# Design review: a helical minibinder for GrpE

The binder covers a largely hydrophobic surface of GrpE from Pseudomonadota, formed by helices and neighbouring strands and bordered by charged side chains. It is a 66-residue minibinder that lays two helices across this surface.

Target sequence: MNDPKDNELRDAAATGAQDAAVDAAQEVTDVEPLGTEGLQAELENAKKEAADNYEQFLRAQAEIANQRRRTDKQVEDAHKYAAQKFVEALIPVIDSLEMGVQAEGDIDQIREGMKLTLKQFETVMEKFNIEAVGKPGDAFNPEHHQAMSMQPHPDFDNNTVSMVMQKGYLLNGRVVRPAMVMVSKK

Starting binder sequence: SEEERKKIILAEIFLKNAVKYLLKAVEEMFKGGGEEDEEEREERRVKYIRLLIENIDFAQKLLESL

Here is the predicted structure of the unmutated complex.
Amino acid sequence: MNDPKDNELRDAAATGAQDAAVDAAQEVTDVEPLGTEGLQAELENAKKEAADNYEQFLRAQAEIANQRRRTDKQVEDAHKYAAQKFVEALIPVIDSLEMGVQAEGDIDQIREGMKLTLKQFETVMEKFNIEAVGKPGDAFNPEHHQAMSMQPHPDFDNNTVSMVMQKGYLLNGRVVRPAMVMVSKK
Amino acid sequence: SEEERKKIILAEIFLKNAVKYLLKAVEEMFKGGGEEDEEEREERRVKYIRLLIENIDFAQKLLESL
């Protein structure tokens, strides 16, 4: 007999170690309802708790699924609204372009009108998170700039963009095209 | 002059192309779809943004040459 204390405890369950009835394990001590009838009652209680827990689990999963669907719909609607706002911001640019085509007369005025339209378009691009990079005086940044040459320049500090050969652009902070620049290197 | 007017017309064509490519990028950005690979959609957006930038550059160069 390897575990006399284990046999004693199980037999003592019949003699009533009466712990609080709020705890089923504490009820092990109480007047052995635990013959076949007591074990079947514990089994039925465990089955009921398992069923209740499973029902709560199913309800939680349904709630999660409904929340995901609601969230996905909200994101989709926000994207459609944002797209509409970008299109609306482009309408003045399109109107300016159509007026420029129909303009007659002084070429200098037409040229300046087109330059203004280009500036308006660049403003719309910034609202779409398309940013120009590459400006004289910027610190050289190898993530945004590609140096075409490095030569001393009297007007700029070491490792400073001295001339922009071609502007670069970011989209949402990602480089779409690096700026092609000249860098002052002393 | 006639040459300068040709440059302005061409610059306008490039700007109209830029509008087109920006609209295409917007359309790709806001086509929601769990079915499509998000990487492929992003690649198309970037492609249209590059085309947009190229047309802006061409228009800008033409206008600067006037």
């Amino acid at each position: 007999m390897n575990d006399p204390k284990d046999n004693e405890l199980r037999d003592a369950a019949a003699t009533g170690a009466q712990d609080a009835a709020v705890d089923a394990a504490q009820e092990v001590t109480d007047v052995e309802p635990l013959g076949t009838e007591g074990l079947q009652a514990e089994l039925e209680n465990a089955k009921k708790e398992a069923a209740d827990n499973y029902e709560q689990f199913l309800r939680a999963q349904a709630e999660i699924a409904n929340q995901r669907r609601r969230t996905d719909k909200q994101v989709e609607d926000a994207h459609k609204y944002a797209a509409q706002k970008f299109v609306e911001a482009l309408i003045p640019v399109i109107d300016s372009l159509e007026m420029g085509v129909q303009a007659e007369g002084d070429i200098d005025q037409i040229r300046e009108g087109m330059k203004l339209t280009l500036k308006q378009f660049e403003t719309v691009m910034e609202k779409f998170n398309i940013e120009a990079v590459g400006k004289p005086g910027d610190a050289f940044n190898p993530e945004h700039h590609q140096a075409m040459s490095m030569q001393p320049h009297p007007d700029f500090d070491n490792n400073t963009v001295s001339m922009v050969m071609q502007k670069g652009y970011l989209l949402n902070g990602r480089v779409v095209r690096p700026a092609m620049v000249m860098v002052s290197k002393k | 002059s006639e040459e300068e007017r040709k440059k302005i017309i061409l610059a306008e064509i490039f700007l109209k192309n830029a509008v087109k490519y920006l609209l295409k990028a917007v359309e790709e950005m806001f086509k929601g779809g769990g079915e499509e690979d998000e990487e492929e959609r992003e690649e198309r957006r970037v492609k249209y943004i590059r085309l947009l930038i190229e047309n802006i550059d061409f228009a800008q160069k033409l206008l600067e040459s006037l």

All structures and outcomes here come from computation, and none has been measured. Each step is compared with the working design, the best one up to that point.

## 1. Lysine in place of Leu63

Lysine in place of the binder's Leu63 seems to hurt predicted binding. The leucine, late in helix 2, rests against the target's Met114 and Lys115. The variant cannot be placed reliably, so its contacts are unknown, but a positive charge plausibly sits poorly beside Lys115. Leu63 stays.

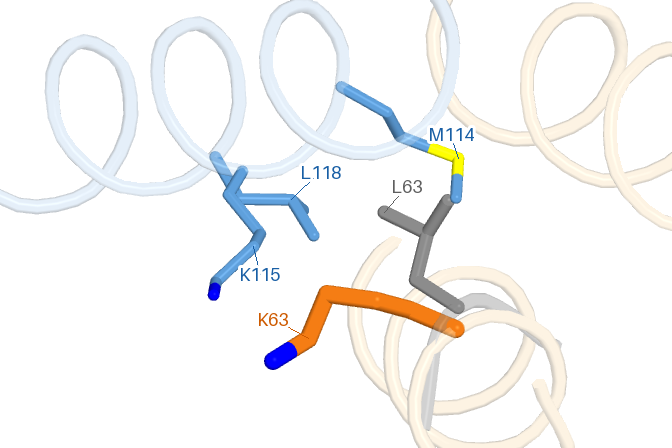
Lysine (orange) in place of Leu63 (gray), with the target's Met114, Lys115 and Leu118 in blue. These views use one predicted model apiece and draw its polar contacts as dashes; the text counts only contacts that most of the models share.

## 2. Glutamate in place of Arg50, asparagine in place of Asp57

Glutamate in place of Arg50 and asparagine in place of Asp57, both in helix 2, make no appreciable difference to modelled complex formation. Position 50 touches the target's Val176 with either charge. Asn57 gives up a salt bridge to the target's Arg177 but still lies against it and Gln166. The bridge appears dispensable, at least in this pairing. Neither replacement is kept.

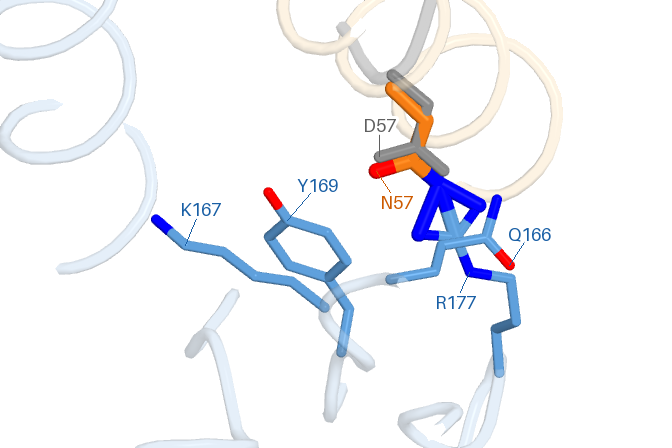
Asparagine in place of Asp57, with the target's Gln166, Lys167, Tyr169 and Arg177.

## 3. Glutamine in place of Arg5

Swapping in glutamine for Arg5 is expected to leave the design about as good a binder. The arginine, early in helix 1, hydrogen-bonds to the backbone of the target's Gly105 and leans on Ile107. Glutamine only grazes Ile107, which suggests that the hydrogen bond adds little. Arg5 remains.

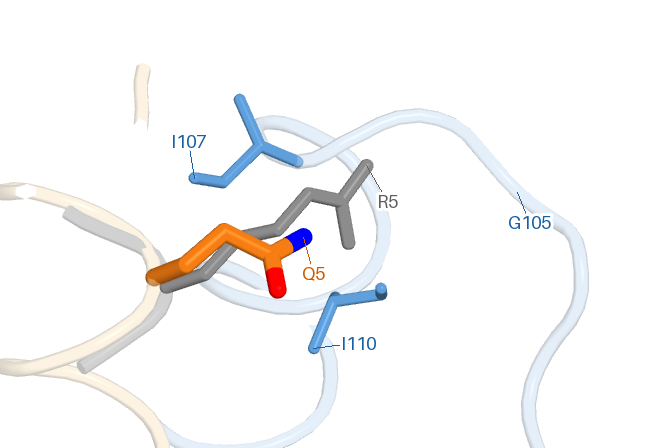
Glutamine in place of Arg5, with the target's Gly105, Ile107 and Ile110.

## 4. Lysine in place of Arg5

In this binder, lysine in place of Arg5 hardly alters predicted binding. Lysine keeps the charge but, like glutamine, loses the hydrogen bond and just brushes the target's Ile107. Neither the charge nor the bond seems important here, and the working design is unchanged.

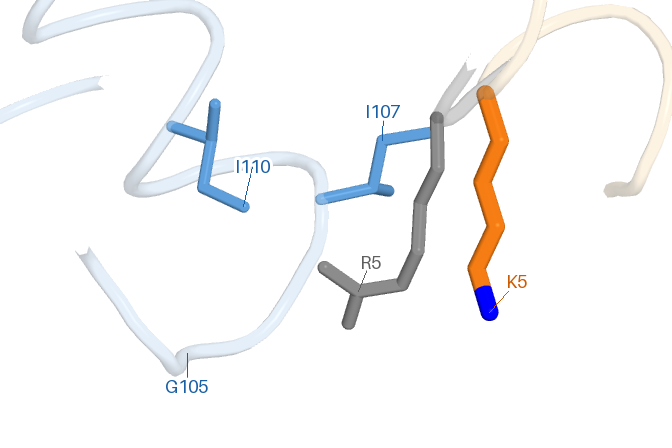
Lysine in place of Arg5, with the target's Gly105, Ile107 and Ile110.

## 5. Arginine in place of Val19

Against GrpE, arginine in place of Val19 makes for a worse predicted binder. The valine, midway along helix 1, meets the target's Ile94 and Phe121. No dependable bound structure emerges for the variant, though a charge on this nonpolar patch is a likely cause of the loss. The replacement is dropped.

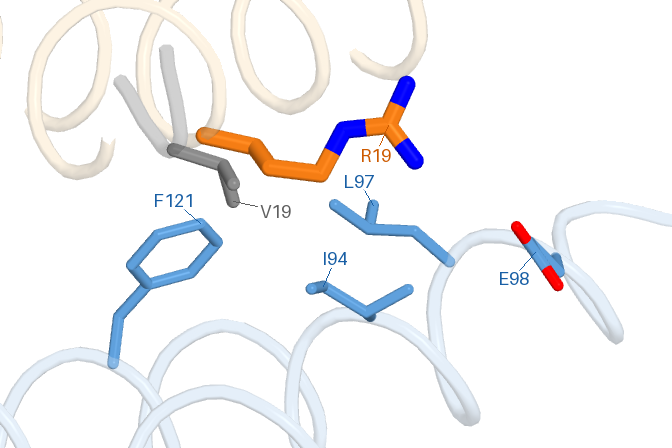
Arginine in place of Val19, with the target's Ile94, Leu97, Glu98 and Phe121.

## 6. Leucine in place of Val19, glutamate in place of Val26

Leucine in place of Val19 and glutamate in place of Val26 together seem to help computed binding. Leu19 retains the target's Ile94 and Phe121 and also reaches Leu90. Further along helix 1, Glu26 keeps the valine's contact with the target's Phe128 but loses Ala83 and Phe86. Nearby, the binder's Leu22 trades the target's Leu90 and Phe128 for Phe86, and the binder's Ala25 parts from Phe128.

Leucine may fill the hydrophobic patch better, but neither replacement is tested alone, so the gain belongs to the pair. Both enter the working design.

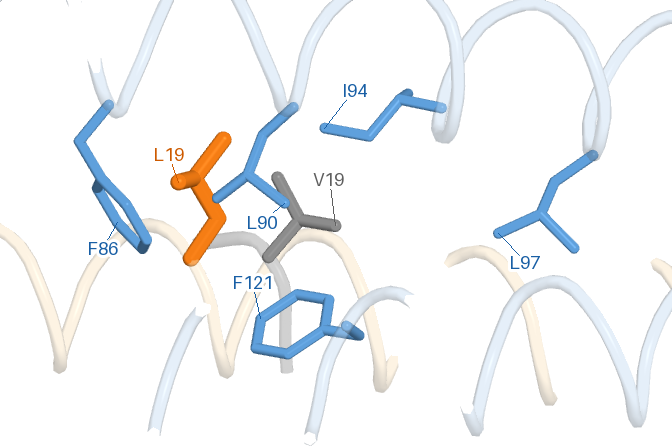
Leucine in place of Val19, with the target's Phe86, Leu90, Ile94, Leu97 and Phe121.

## 7. Tyrosine in place of Arg5, glutamate in place of Leu19

For tyrosine in place of Arg5 with glutamate in place of Leu19, the predicted consequence for complex formation is a large loss. Arg5 has no stable target contact by now, whereas Leu19 sits among the target's Leu90, Ile94 and Phe121. The variant's placement is too uncertain to read. Charge at position 19 is the likelier cause, given step 5, although the tyrosine may contribute. Both are discarded.

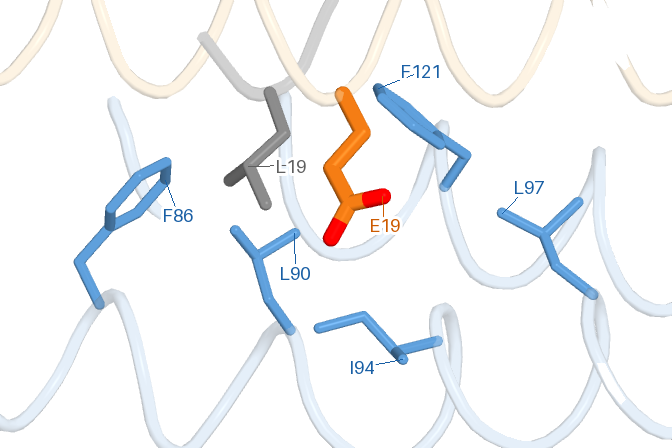
Glutamate in place of Leu19, with the target's Phe86, Leu90, Ile94, Leu97 and Phe121.

## 8. Glutamine in place of Leu15

Swapping in glutamine for Leu15 is predicted to give a stronger binder. This helix 1 leucine touches only the target's Leu97. Glutamine keeps that contact, extends along Met114, Thr117 and Leu118, and hydrogen-bonds to the Met114 backbone. A polar group probably suits these mostly nonpolar surroundings because it is neutral and finds a bonding partner. Gln15 is carried forward.

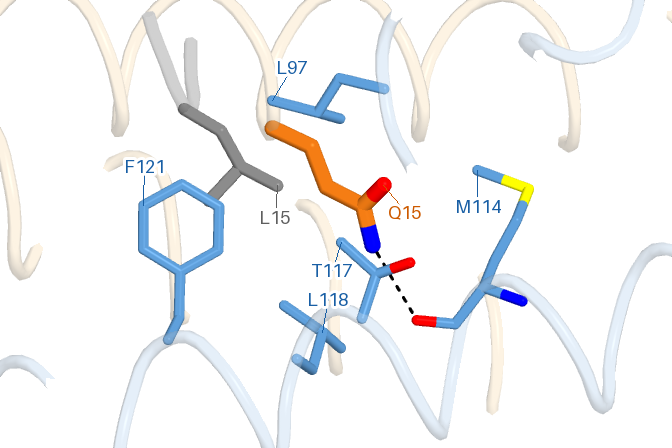
Glutamine in place of Leu15, with the target's Leu97, Met114, Thr117, Leu118 and Phe121.

## 9. Glutamate in place of Met29

In this binder, glutamate in place of Met29 leaves modelled binding much the same. Neither side chain, near the end of helix 1, has a lasting contact with the target, which fits the tolerance for charge. Met29 stays.

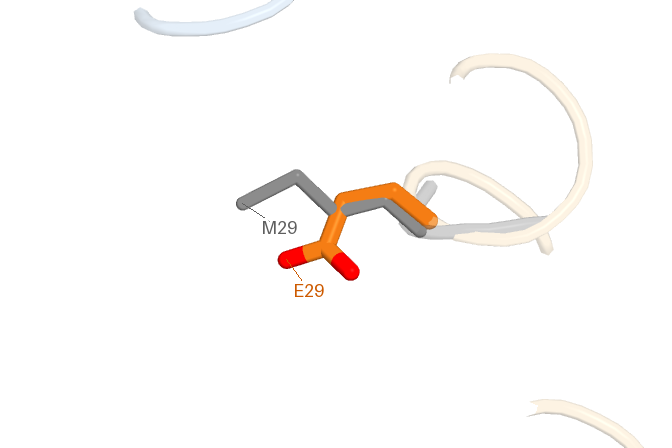
Glutamate in place of Met29, with no target residue near enough to be drawn.

## 10. Leucine in place of Ile56

Against GrpE, leucine in place of Ile56 makes for a better predicted binder. From helix 2, the isoleucine meets the target's Leu118 and Phe121, while leucine meets Phe121 and Met125. The side chains are equal in size and differ in where they branch, so the gain probably reflects shape. Leu56 joins the working design.

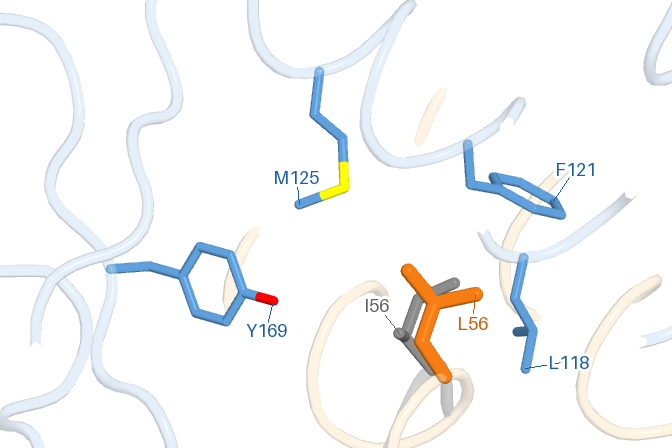
Leucine in place of Ile56, with the target's Leu118, Phe121, Met125 and Tyr169.

## 11. Phenylalanine in place of Leu22

Phenylalanine in place of Leu22 seems to help predicted binding. This helix 1 position already touches the target's Phe86, Leu90 and Phe121. The ring keeps these and adds Val124, Met125 and Ile130, while the binder's Leu19 picks up contact with Leu90 in this comparison. The larger side chain appears to fill hydrophobic space that leucine leaves open. Phe22 is kept.

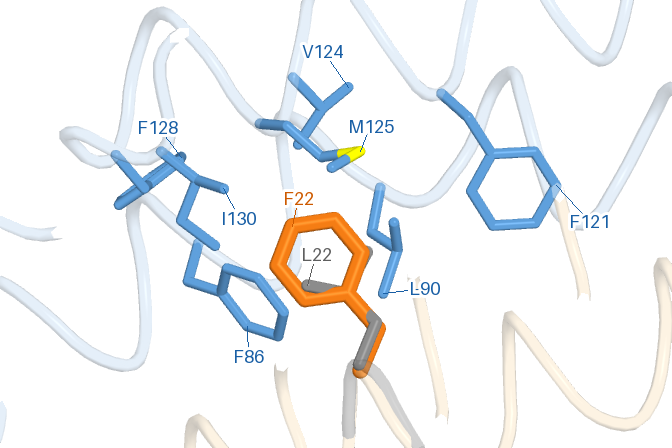
Phenylalanine in place of Leu22, with the target's Phe86, Leu90, Phe121, Val124, Met125, Phe128 and Ile130.

## 12. Methionine in place of Lys16 and of Ile49

With methionine in place of both Lys16 and Ile49, the computed consequence for complex formation is a loss. Lys16 skims the target's Leu97, whereas Met16 lies against Val101. In helix 2, Met49 keeps the isoleucine's contacts with the target's Ile130 and Val176, and the binder's Val46 newly meets the target's Arg174. These contacts do not explain the loss, and neither replacement can be singled out. Both are dropped.

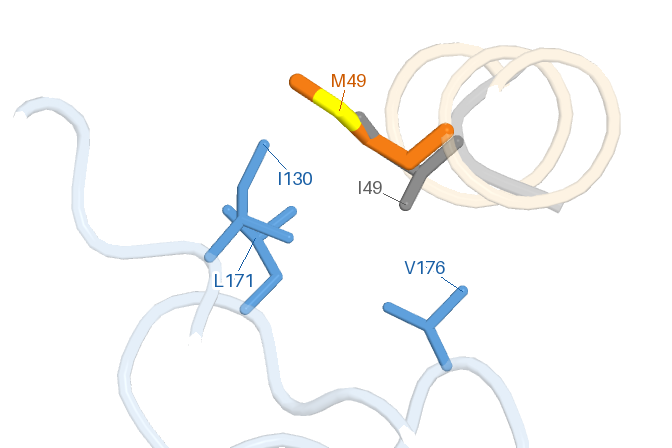
Methionine in place of Ile49, with the target's Ile130, Leu171 and Val176.

## 13. Arginine in place of Ile53

Swapping in arginine for Ile53 is expected to leave a far weaker binder. The helix 2 isoleucine rests on the target's Tyr169. Arginine preserves that contact, hydrogen-bonds to the tyrosine and forms a salt bridge with the target's Glu122, while the binder's Leu63 loses the target's Lys115. The contacts alone do not account for so large a drop; stripping water from the charge may cost more than the new bonds repay. Ile53 stays.

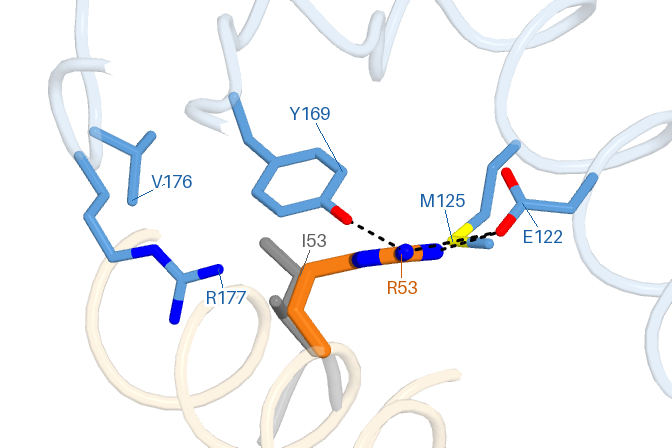
Arginine in place of Ile53, with the target's Glu122, Met125, Tyr169, Val176 and Arg177.

## 14. Leucine in place of Ile8

In this binder, leucine in place of Ile8 does not noticeably alter predicted binding. Both touch the target's Ile107 and Ile110 from helix 1, and leucine adds Val101, Arg111 and Met114. Elsewhere, the binder's Ile9 gains Val101, its Ile49 trades the target's Val176 for Leu171, and its Leu66 makes a backbone hydrogen bond to Arg111. The wider contact brings no evident benefit, and Ile8 remains.

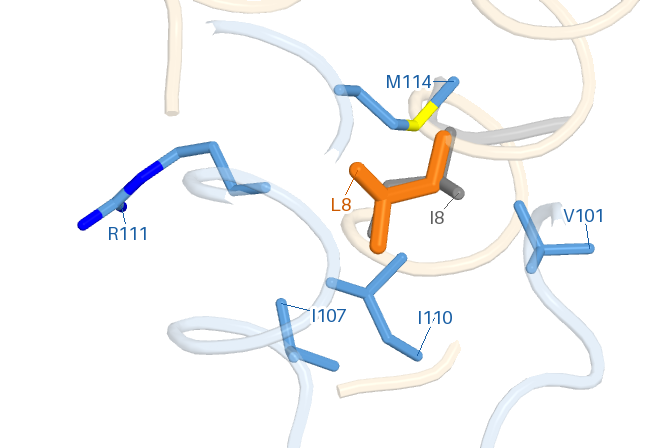
Leucine in place of Ile8, with the target's Val101, Ile107, Ile110, Arg111 and Met114.

## 15. Aspartate in place of Glu64

Against GrpE, aspartate in place of Glu64 makes for essentially unchanged predicted binding. The glutamate, near the end of helix 2, has no settled target contact, while aspartate forms a salt bridge with the target's Lys115. Competition from water may leave such a peripheral bridge worth little. Glu64 stays.

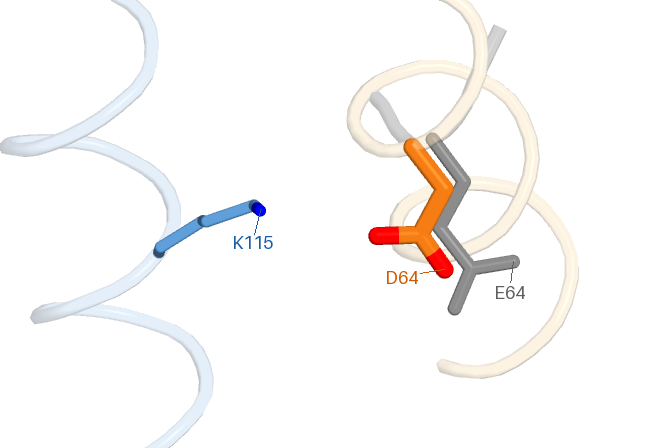
Aspartate in place of Glu64, with the target's Lys115.

## The resulting design

The best design overall is the one from step 11. It carries Gln15, Leu19, Phe22, Glu26 and Leu56, has a confidently modelled interface, and is predicted to bind far better than the starting design.

Final binder sequence: SEEERKKIILAEIFQKNALKYFLKAEEEMFKGGGEEDEEEREERRVKYIRLLIENLDFAQKLLESL

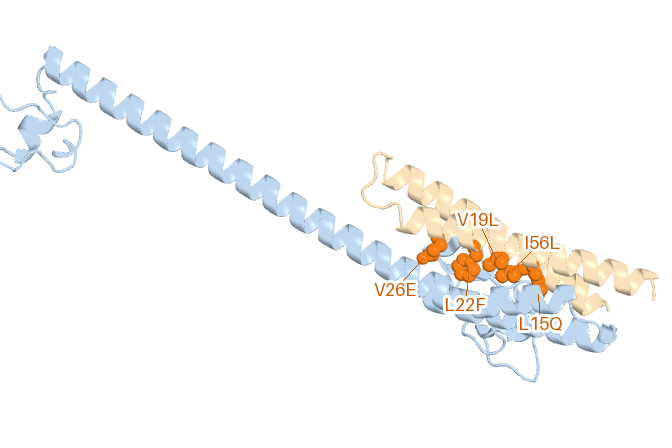
The whole complex, with GrpE pale blue, the binder pale orange and the side chains that differ from the start as orange spheres.

## What GrpE wants from a binder

The predictions favor a hydrophobic core around the target's Phe121, with an aromatic ring at binder position 22 and leucine at 56. Leucine also suits position 19, though its gain is seen only alongside Glu26. Beside this core, they favor a neutral amide at 15 that can reach the backbone of the target's Met114. Nonpolar side chains at 53 and 63 extend the interface to the target's Tyr169 and Met114. The binder's Phe30, Ile49 and Leu52 also make hydrophobic contacts, but their individual worth is untested.

The predictions argue against the charged side chains tried at 19, 53 and 63, even where new polar bonds form, and against methionine at 16 and 49 together. Positions 5, 8, 29 and 64, and 50 and 57 as a pair, tolerate the replacements tried. Overall, predicted binding responds more to the fit of the core than to added contacts or salt bridges at its rim.